Designing a minibinder against ribosomal silencing factor RsfS

A tryptophan on a beta strand is the landmark of this site on RsfS from Myxococcota, with tyrosines, leucines and acidic side chains spread around it.

Target sequence: MANQAEGARLKTESSSPSSQTPVVGRELALKIAEAALEKKATRIEIIDVRDKVDYTDYVVVMSGRSDRQVAAIAGGVEEDLKHKYGARCSGVEGLPQGNWVLLDFGDVVVHIFHQDTRGYYDLEALWLDADRVEFEGQQANEGFVFP

Starting design, a helical minibinder of 94 residues: SREEYLEKLKDIAKEYGEVVEPTDTPYEIRNKIAELVLDSEDALKAFDKLLEKVSKESEEGKKVYEIYQEKKGRGELEKDVIRFIAYLILLVLN

Structure prediction before any mutation:
Amino acid sequence: MANQAEGARLKTESSSPSSQTPVVGRELALKIAEAALEKKATRIEIIDVRDKVDYTDYVVVMSGRSDRQVAAIAGGVEEDLKHKYGARCSGVEGLPQGNWVLLDFGDVVVHIFHQDTRGYYDLEALWLDADRVEFEGQQANEGFVFP
Amino acid sequence: SREEYLEKLKDIAKEYGEVVEPTDTPYEIRNKIAELVLDSEDALKAFDKLLEKVSKESEEGKKVYEIYQEKKGRGELEKDVIRFIAYLILLVLN
């Protein structure tokens, strides 16, 4: 998508839906969860951290069943968000190893863990008091806790 | 800001003898810190003091310190764990 600052973006032709409001914040987190479900990520949690830290607004945590699936989820989420919404990662960490992958979307930081290492890191313990965001498809997301 | 947090980690790495390259990513800087903390009692003490300061600044910082102390008390401060703790510092430090 664009390498330009968002402030310079203009609406385009009225006959084509080429102008978009940027997807940010909570909506961005929801679209990330949707993309992750399509790639069969499990235990997806969206955590609202706006009143907890300044670094980001939402943390999305999820699991993959293997290092290869973790990598596939990461690539799929990144590509879907870029292609469908023009949302770009400013940072990607943890590839190609696939044990703990971080995708930084600014407003949202995504953590993708190999299922066997997620409990060892226990990132969710930091956020026990934070609200969880409900999202479509939660029932297919076996083994997670709804806020 | 995120840039400010990264500069703080760079300062720690430089203080304890790591060469921080201009092109180092936040991940690479945290890896260098993890290696230092594993190899130097002085670097470990500095890391511990940073975490103690973080613990006094917010409830989230206190939780990060508790996570660190639990891993340390179990003898589980391995490279990947220290790198994870360094990430948590960046996440919660204001």

At the start, the binder's fifth helix lays F84 and Y87 against that tryptophan, target W100. Its first helix meets target Y55, its second meets target E93, and its fourth runs past target L126. All structures here are models, and every effect on binding is a computed estimate that no experiment has tested. Each round mutates the best design so far, called the template, and mutations always refer to the binder.

1. Q: What does Y5->K/V81->H do to the starting design? A: It brings a large predicted gain and becomes the template. In helix 1, Y5 rested on target Y55, whereas lysine forms a salt bridge with target D54. In helix 5, histidine keeps valine's contact with target Y120 and also reaches Y121. Elsewhere, the backbone of binder E76 gains a hydrogen bond to target Y120, and binder L90 settles against target Y55. Charge pairing and broader aromatic contact may both help.

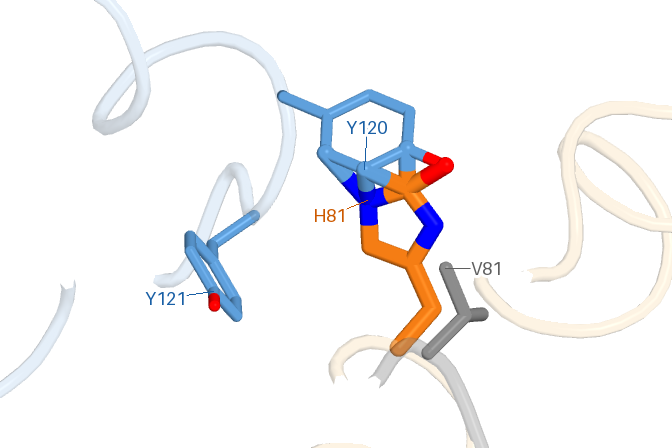
V81->H beside target Y120 and Y121, with the old side chain gray, the new one orange and target residues blue. Only one of the repeated predictions is pictured each time, with dashes for its possible hydrogen bonds; the text goes by what most predictions agree on, which may be fewer bonds.

2. Q: How does D80->W/Y87->R fare? A: It ranks far lower than the template. Both positions lie in helix 5, where D80 only grazed target W100 and Y121, while Y87 lay against W100, L102 and H111 and hydrogen-bonded to H111. The variant cannot be placed reliably. Arginine probably suits this largely nonpolar patch poorly, though the bulky tryptophan could also contribute.

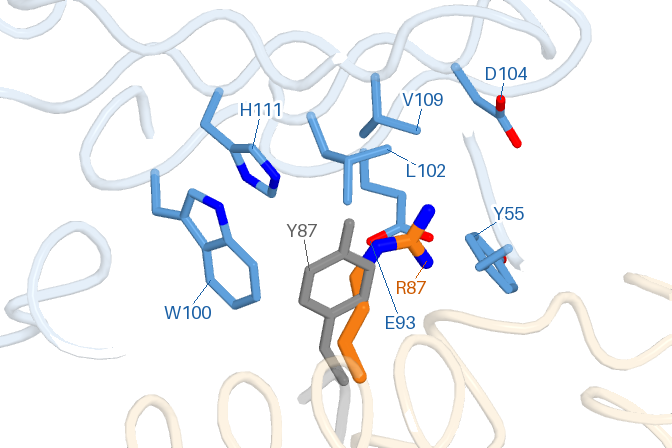
Y87->R laid onto the template's pose, near target W100, L102, V109 and H111.

3. Q: What follows from L90->F/L91->A? A: Predicted affinity is lower. Both helix 5 leucines touched target Y55, as do their replacements, and binder Y87 now joins them. In helix 4, however, binder E60 leaves target K52 and binder V64 leaves target L126. Redistributing bulk near Y55 may disturb the fit of that helix.

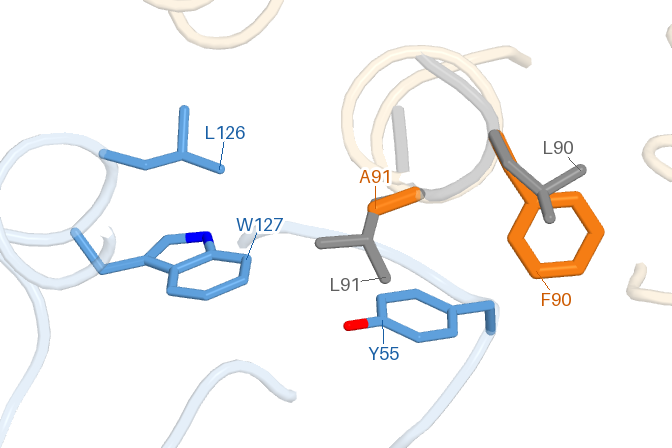
L90->F and L91->A with target Y55, L126 and W127.

4. Q: Where does R2->E/F84->M place the design? A: It scores far below the template. In helix 1, R2 formed a salt bridge with target D104 and hydrogen bonds to the backbone of Y55 and G106. In helix 5, F84 nestled among target W100, Y121 and L123. No dependable pose emerges for the variant. Placing an acid near D104 and removing an aromatic ring are both plausible causes.

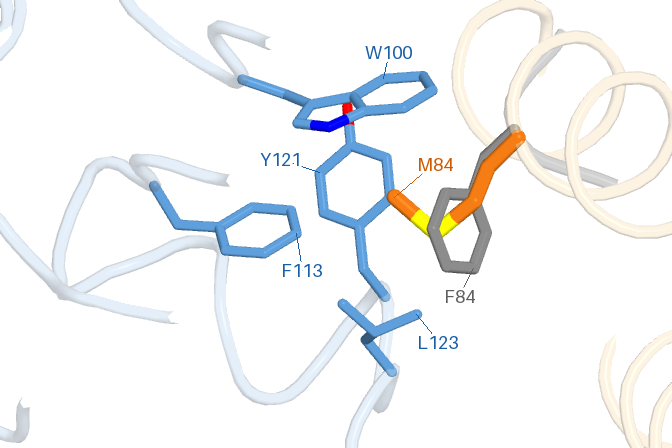
F84->M laid onto the template's pose, among target W100, F113, Y121 and L123.

5. Q: What is the effect of D80->E/L91->R? A: The pair is expected to reduce affinity sharply. In helix 5, D80 made only glancing contact with target W100 and Y121, while L91 leaned on Y55. The new arrangement is too uncertain to describe. Lengthening an acid is the milder change, so putting a charge in place of leucine is the likelier cause, though it is not tested alone.

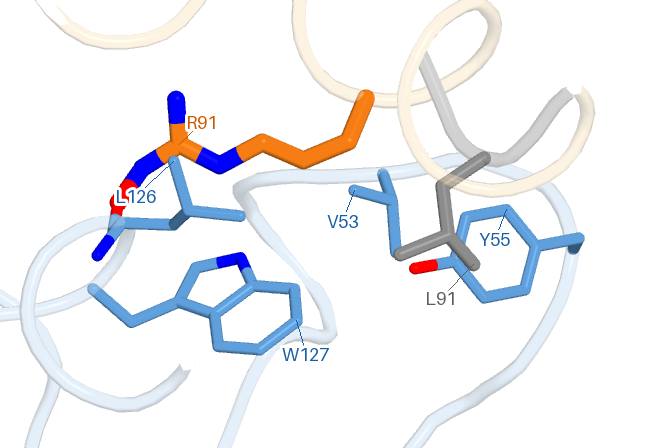
L91->R with target V53, Y55, L126 and W127.

6. Q: How does H81->V/F84->H compare with the template? A: It gives a large predicted loss. H81 lay against target Y120 and Y121, but valine only brushes Y121. Histidine at 84 keeps target W100 and trades Y121 and L123 for L102. The binder shifts, losing helix 4 contacts with target K52, D129 and Y120 and bringing its E4 near the like-charged target D54. A smaller, more polar ring at 84 may fail to hold the helix in place.

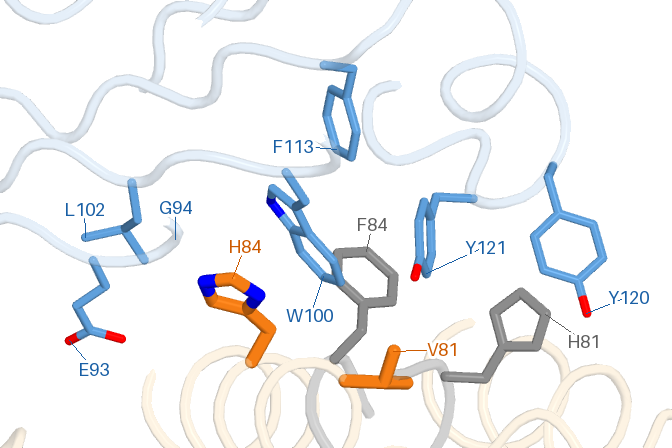
H81->V and F84->H with target W100, L102, Y120 and Y121.

7. Q: What happens with E78->S? A: Predicted affinity is essentially unchanged, and the template stays. This loop residue just before helix 5 only skims target Y120, as either glutamate or serine. Its length and charge appear to matter little in this template.

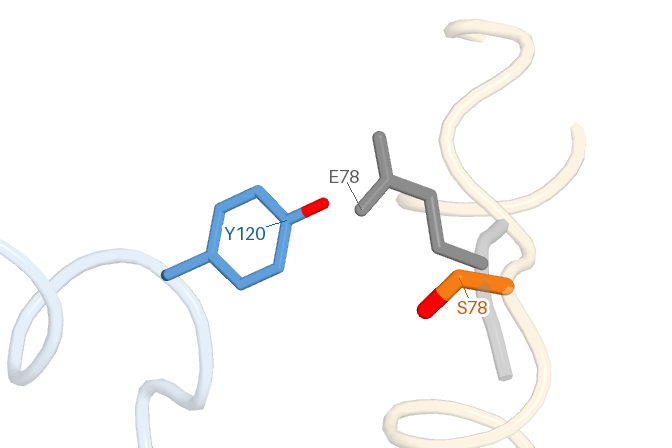
E78->S beside target Y120.

8. Q: What does L90->F do alone? A: It ranks far lower. Phenylalanine touches target Y55 as leucine did, and binder K5 also comes against Y55, so the contacts do not explain the drop. The ring may be too bulky here. The smaller loss in round 3 would fit that idea if alanine at 91 makes some room.

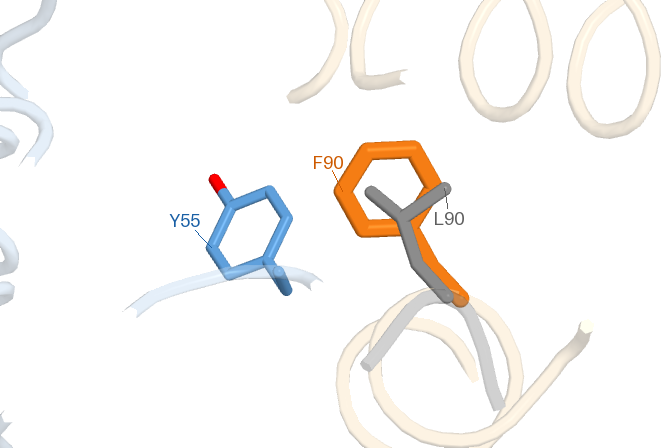
L90->F beside target Y55.

9. Q: How does the design respond to R83->H? A: It scores above the template, and the mutation is carried forward. Arginine in helix 5 lay against target W100, which histidine only just reaches, and the backbone hydrogen bond from binder E76 to target Y120 disappears. These contacts do not account for the gain. A shorter, mostly neutral side chain might simply be easier to accommodate.

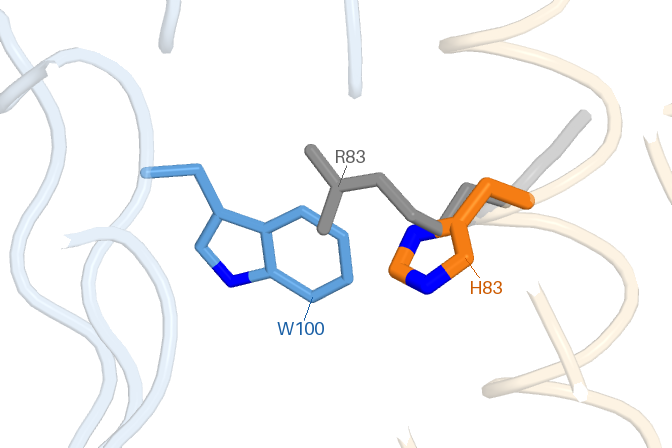
R83->H beside target W100.

10. Q: What comes of K63->I/Y87->R? A: Predicted affinity is much lower. K63 in helix 4 rested on target L126, and Y87 covered target W100, L102 and H111, but the variant has no trustworthy placement. Y87->R also appears in round 2, which points toward a need for the tyrosine, although each time another mutation comes with it.

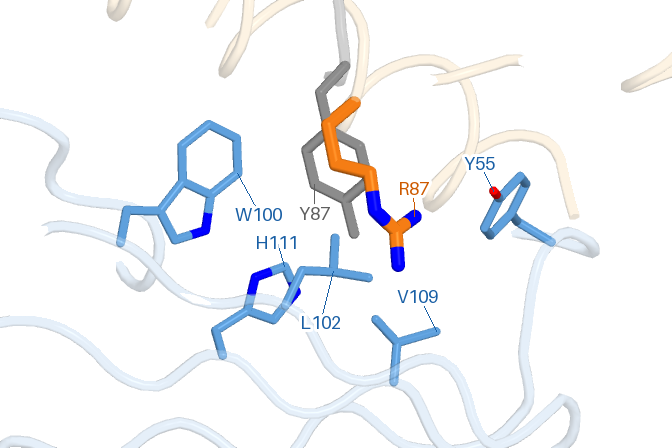
Y87->R laid onto the template's pose, with target Y55, W100, L102 and H111.

11. Q: How does K63->V/V92->I rank? A: It ranks lower than the template. Valine at 63 keeps lysine's contact with target L126 and adds A125. At the end of helix 5, isoleucine presses on target V53, which V92 hardly reached. Meanwhile binder V64 loses target L126. The extra nonpolar contact may come at the expense of the existing fit.

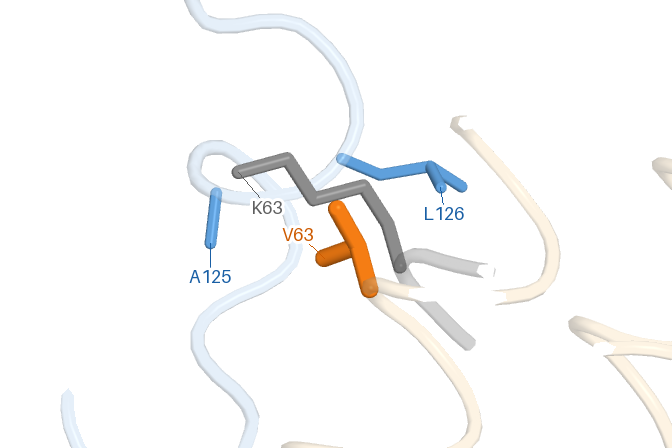
K63->V with target A125 and L126.

12. Q: What is predicted for Y27->N/F84->L? A: The result is a large predicted loss. Y27 in helix 2 lay against target E93, and F84 against target W100, Y121 and L123. With both rings gone, the model settles on no clear pose. Leucine remains hydrophobic but may lack the flat surface this aromatic patch favors, and the change at 27 could share responsibility.

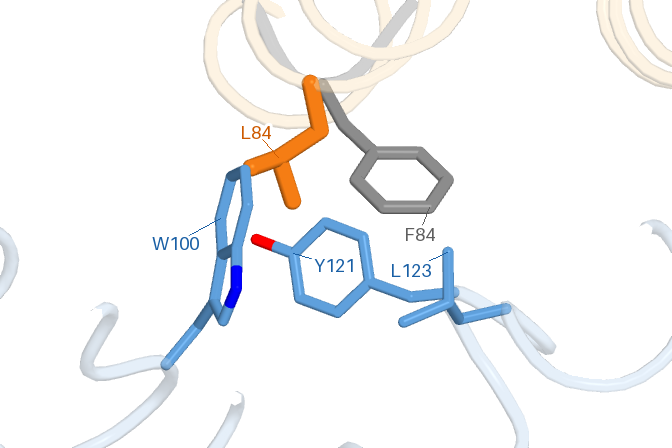
F84->L laid onto the template's pose, with target W100, Y121 and L123.

13. Q: What does K71->V/F84->M do? A: It scores far below the template. In helix 4, K71 grazed target Y120, whereas valine meets Y121. Methionine at 84 keeps target W100 but exchanges Y121 and L123 for E93. The binder moves, its R30 loses the salt bridge to target E93, and its Y87 leaves target W100. Again, the phenylalanine ring seems to help position the binder, though no round changes it alone.

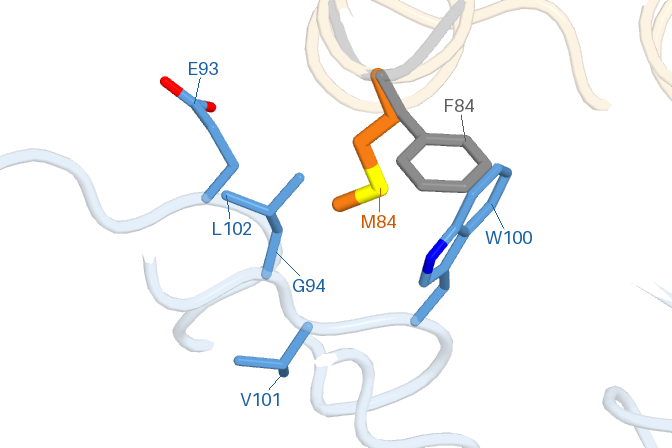
F84->M with the old binder laid onto the new pose, near target E93, W100 and L102.

14. Q: How does K5->F/K71->F turn out? A: It is expected to reduce affinity greatly. F71 lies against target Y120 and Y121, more contact than lysine made, and binder R74 also reaches Y120. But F5 gives up the salt bridge to target D54 and finds no lasting partner, while binder R2 loses its bonds to target D104 and the Y55 and G106 backbone. Those polar losses probably outweigh the new packing.

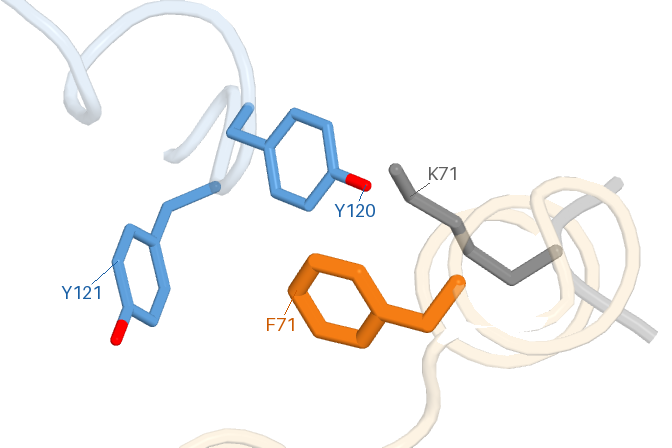
K71->F with target Y120 and Y121.

15. Q: What follows from A13->L/L90->I? A: Predicted affinity is higher, and both mutations enter the template. Position 13 in helix 1 has no persistent target contact before or after, and isoleucine at 90 touches target Y55 as leucine did. The contacts leave the gain unexplained. Isoleucine may fit Y55 better, or L13 may steady the binder's own fold.

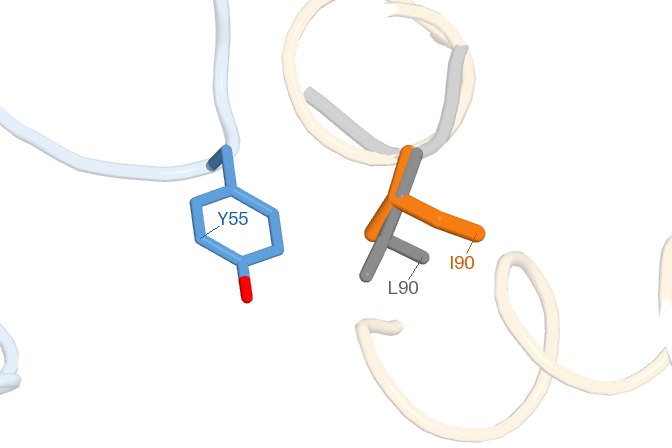
L90->I beside target Y55.

16. Q: Where does I67->L/L91->Q stand? A: It scores below the template. Position 67 in helix 4 goes from no stable contact to brushing target Y120 and Y121. L91 sat against target Y55 and W127, but glutamine scarcely reaches Y55. As the pose shifts, binder V92 takes over those rings, and binder R2 swaps target D104 for D54. This suggests that the patch favors a nonpolar side chain.

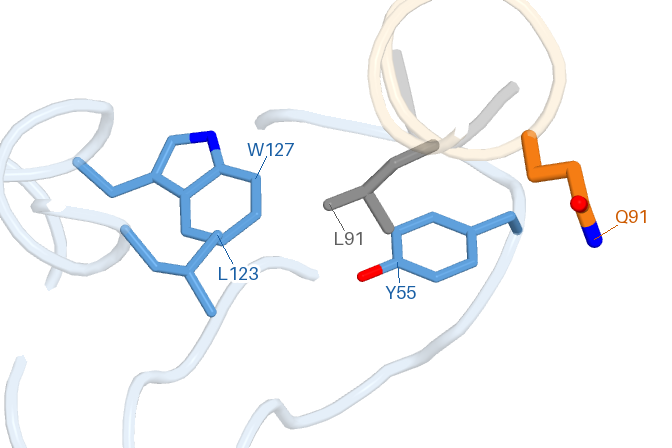
L91->Q with target Y55, L123 and W127.

17. Q: What is the effect of Y87->S/L93->N? A: The variant ranks far lower. L93, in the binder's tail, made only faint contact with target D54, whereas Y87 spanned target W100, L102 and H111. No reliable pose shows what replaces these contacts. Serine keeps a hydroxyl but has neither tyrosine's reach nor its ring, making it the likelier cause.

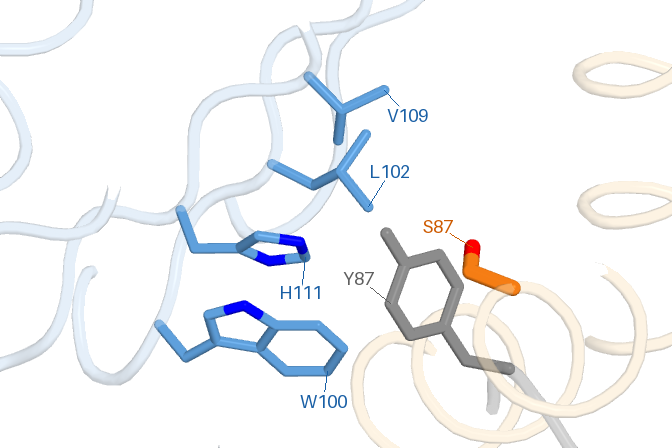
Y87->S with target W100, L102, V109 and H111.

18. Q: What happens with K5->M? A: It causes a large predicted loss. The salt bridge to target D54 disappears, and methionine holds no steady contact. The binder shifts, and its R2 loses target D104 and the backbone bonds to Y55 and G106. This single mutation isolates the value of K5. Since methionine is similar in size, the positive charge is probably what matters, in keeping with rounds 1 and 14.

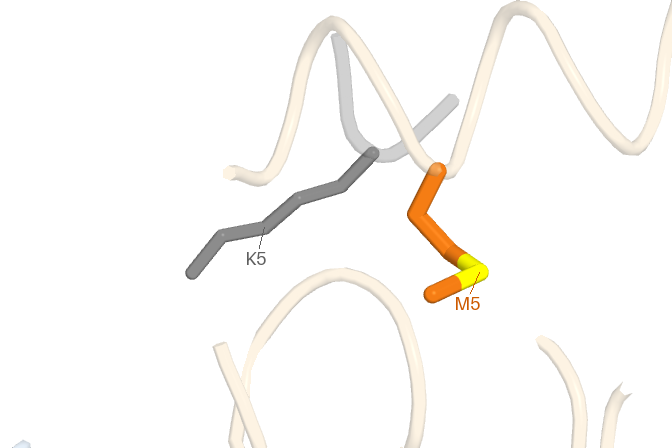
K5->M, with the old binder laid onto the new pose.

The best design overall is the template from round 15, carrying Y5->K/A13->L/V81->H/R83->H/L90->I. It ranks far higher than the start, and its interface is predicted with confidence.

Final sequence: SREEKLEKLKDILKEYGEVVEPTDTPYEIRNKIAELVLDSEDALKAFDKLLEKVSKESEEGKKVYEIYQEKKGRGELEKDHIHFIAYLIILVLN

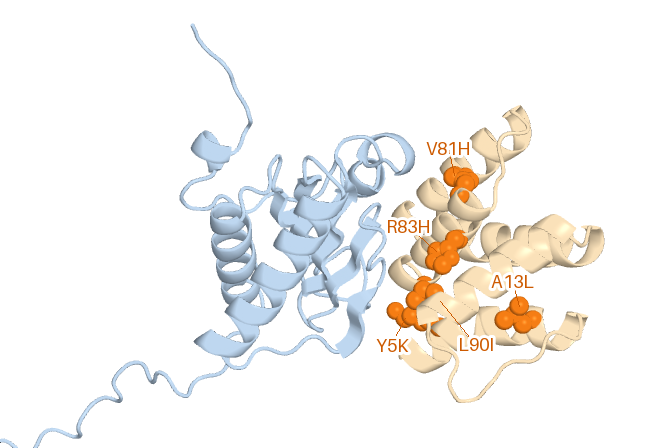
The whole final complex, with the target pale blue, the binder pale orange and side chains that differ from the start as orange spheres.

The predictions favor a binder with an aromatic center on helix 5: phenylalanine at 84 against target W100, Y121 and L123, and tyrosine at 87 against W100, L102 and H111, with a hydrogen bond to H111. Next to these, they favor medium-sized aliphatic side chains, with I90 on target Y55, L91 on Y55 and W127, and V92 on V53. Histidines suit 81 and 83, resting on target Y120 and W100 respectively in the final model.

On helix 1 the predictions favor positive charge, with K5 pairing with target D54, and R2 engaging target D104 and the nearby backbone. Binder Y27 and R30 at target E93, E60 at target K52, K63 at target L126 and D129, and V64 at target L126 lend support. The predictions argue against an uncharged residue at 5 or phenylalanine at 90. On the less direct evidence of paired mutations, they also disfavor an acid at 2, replacing the rings at 84 or 87, and a polar or charged residue at 91.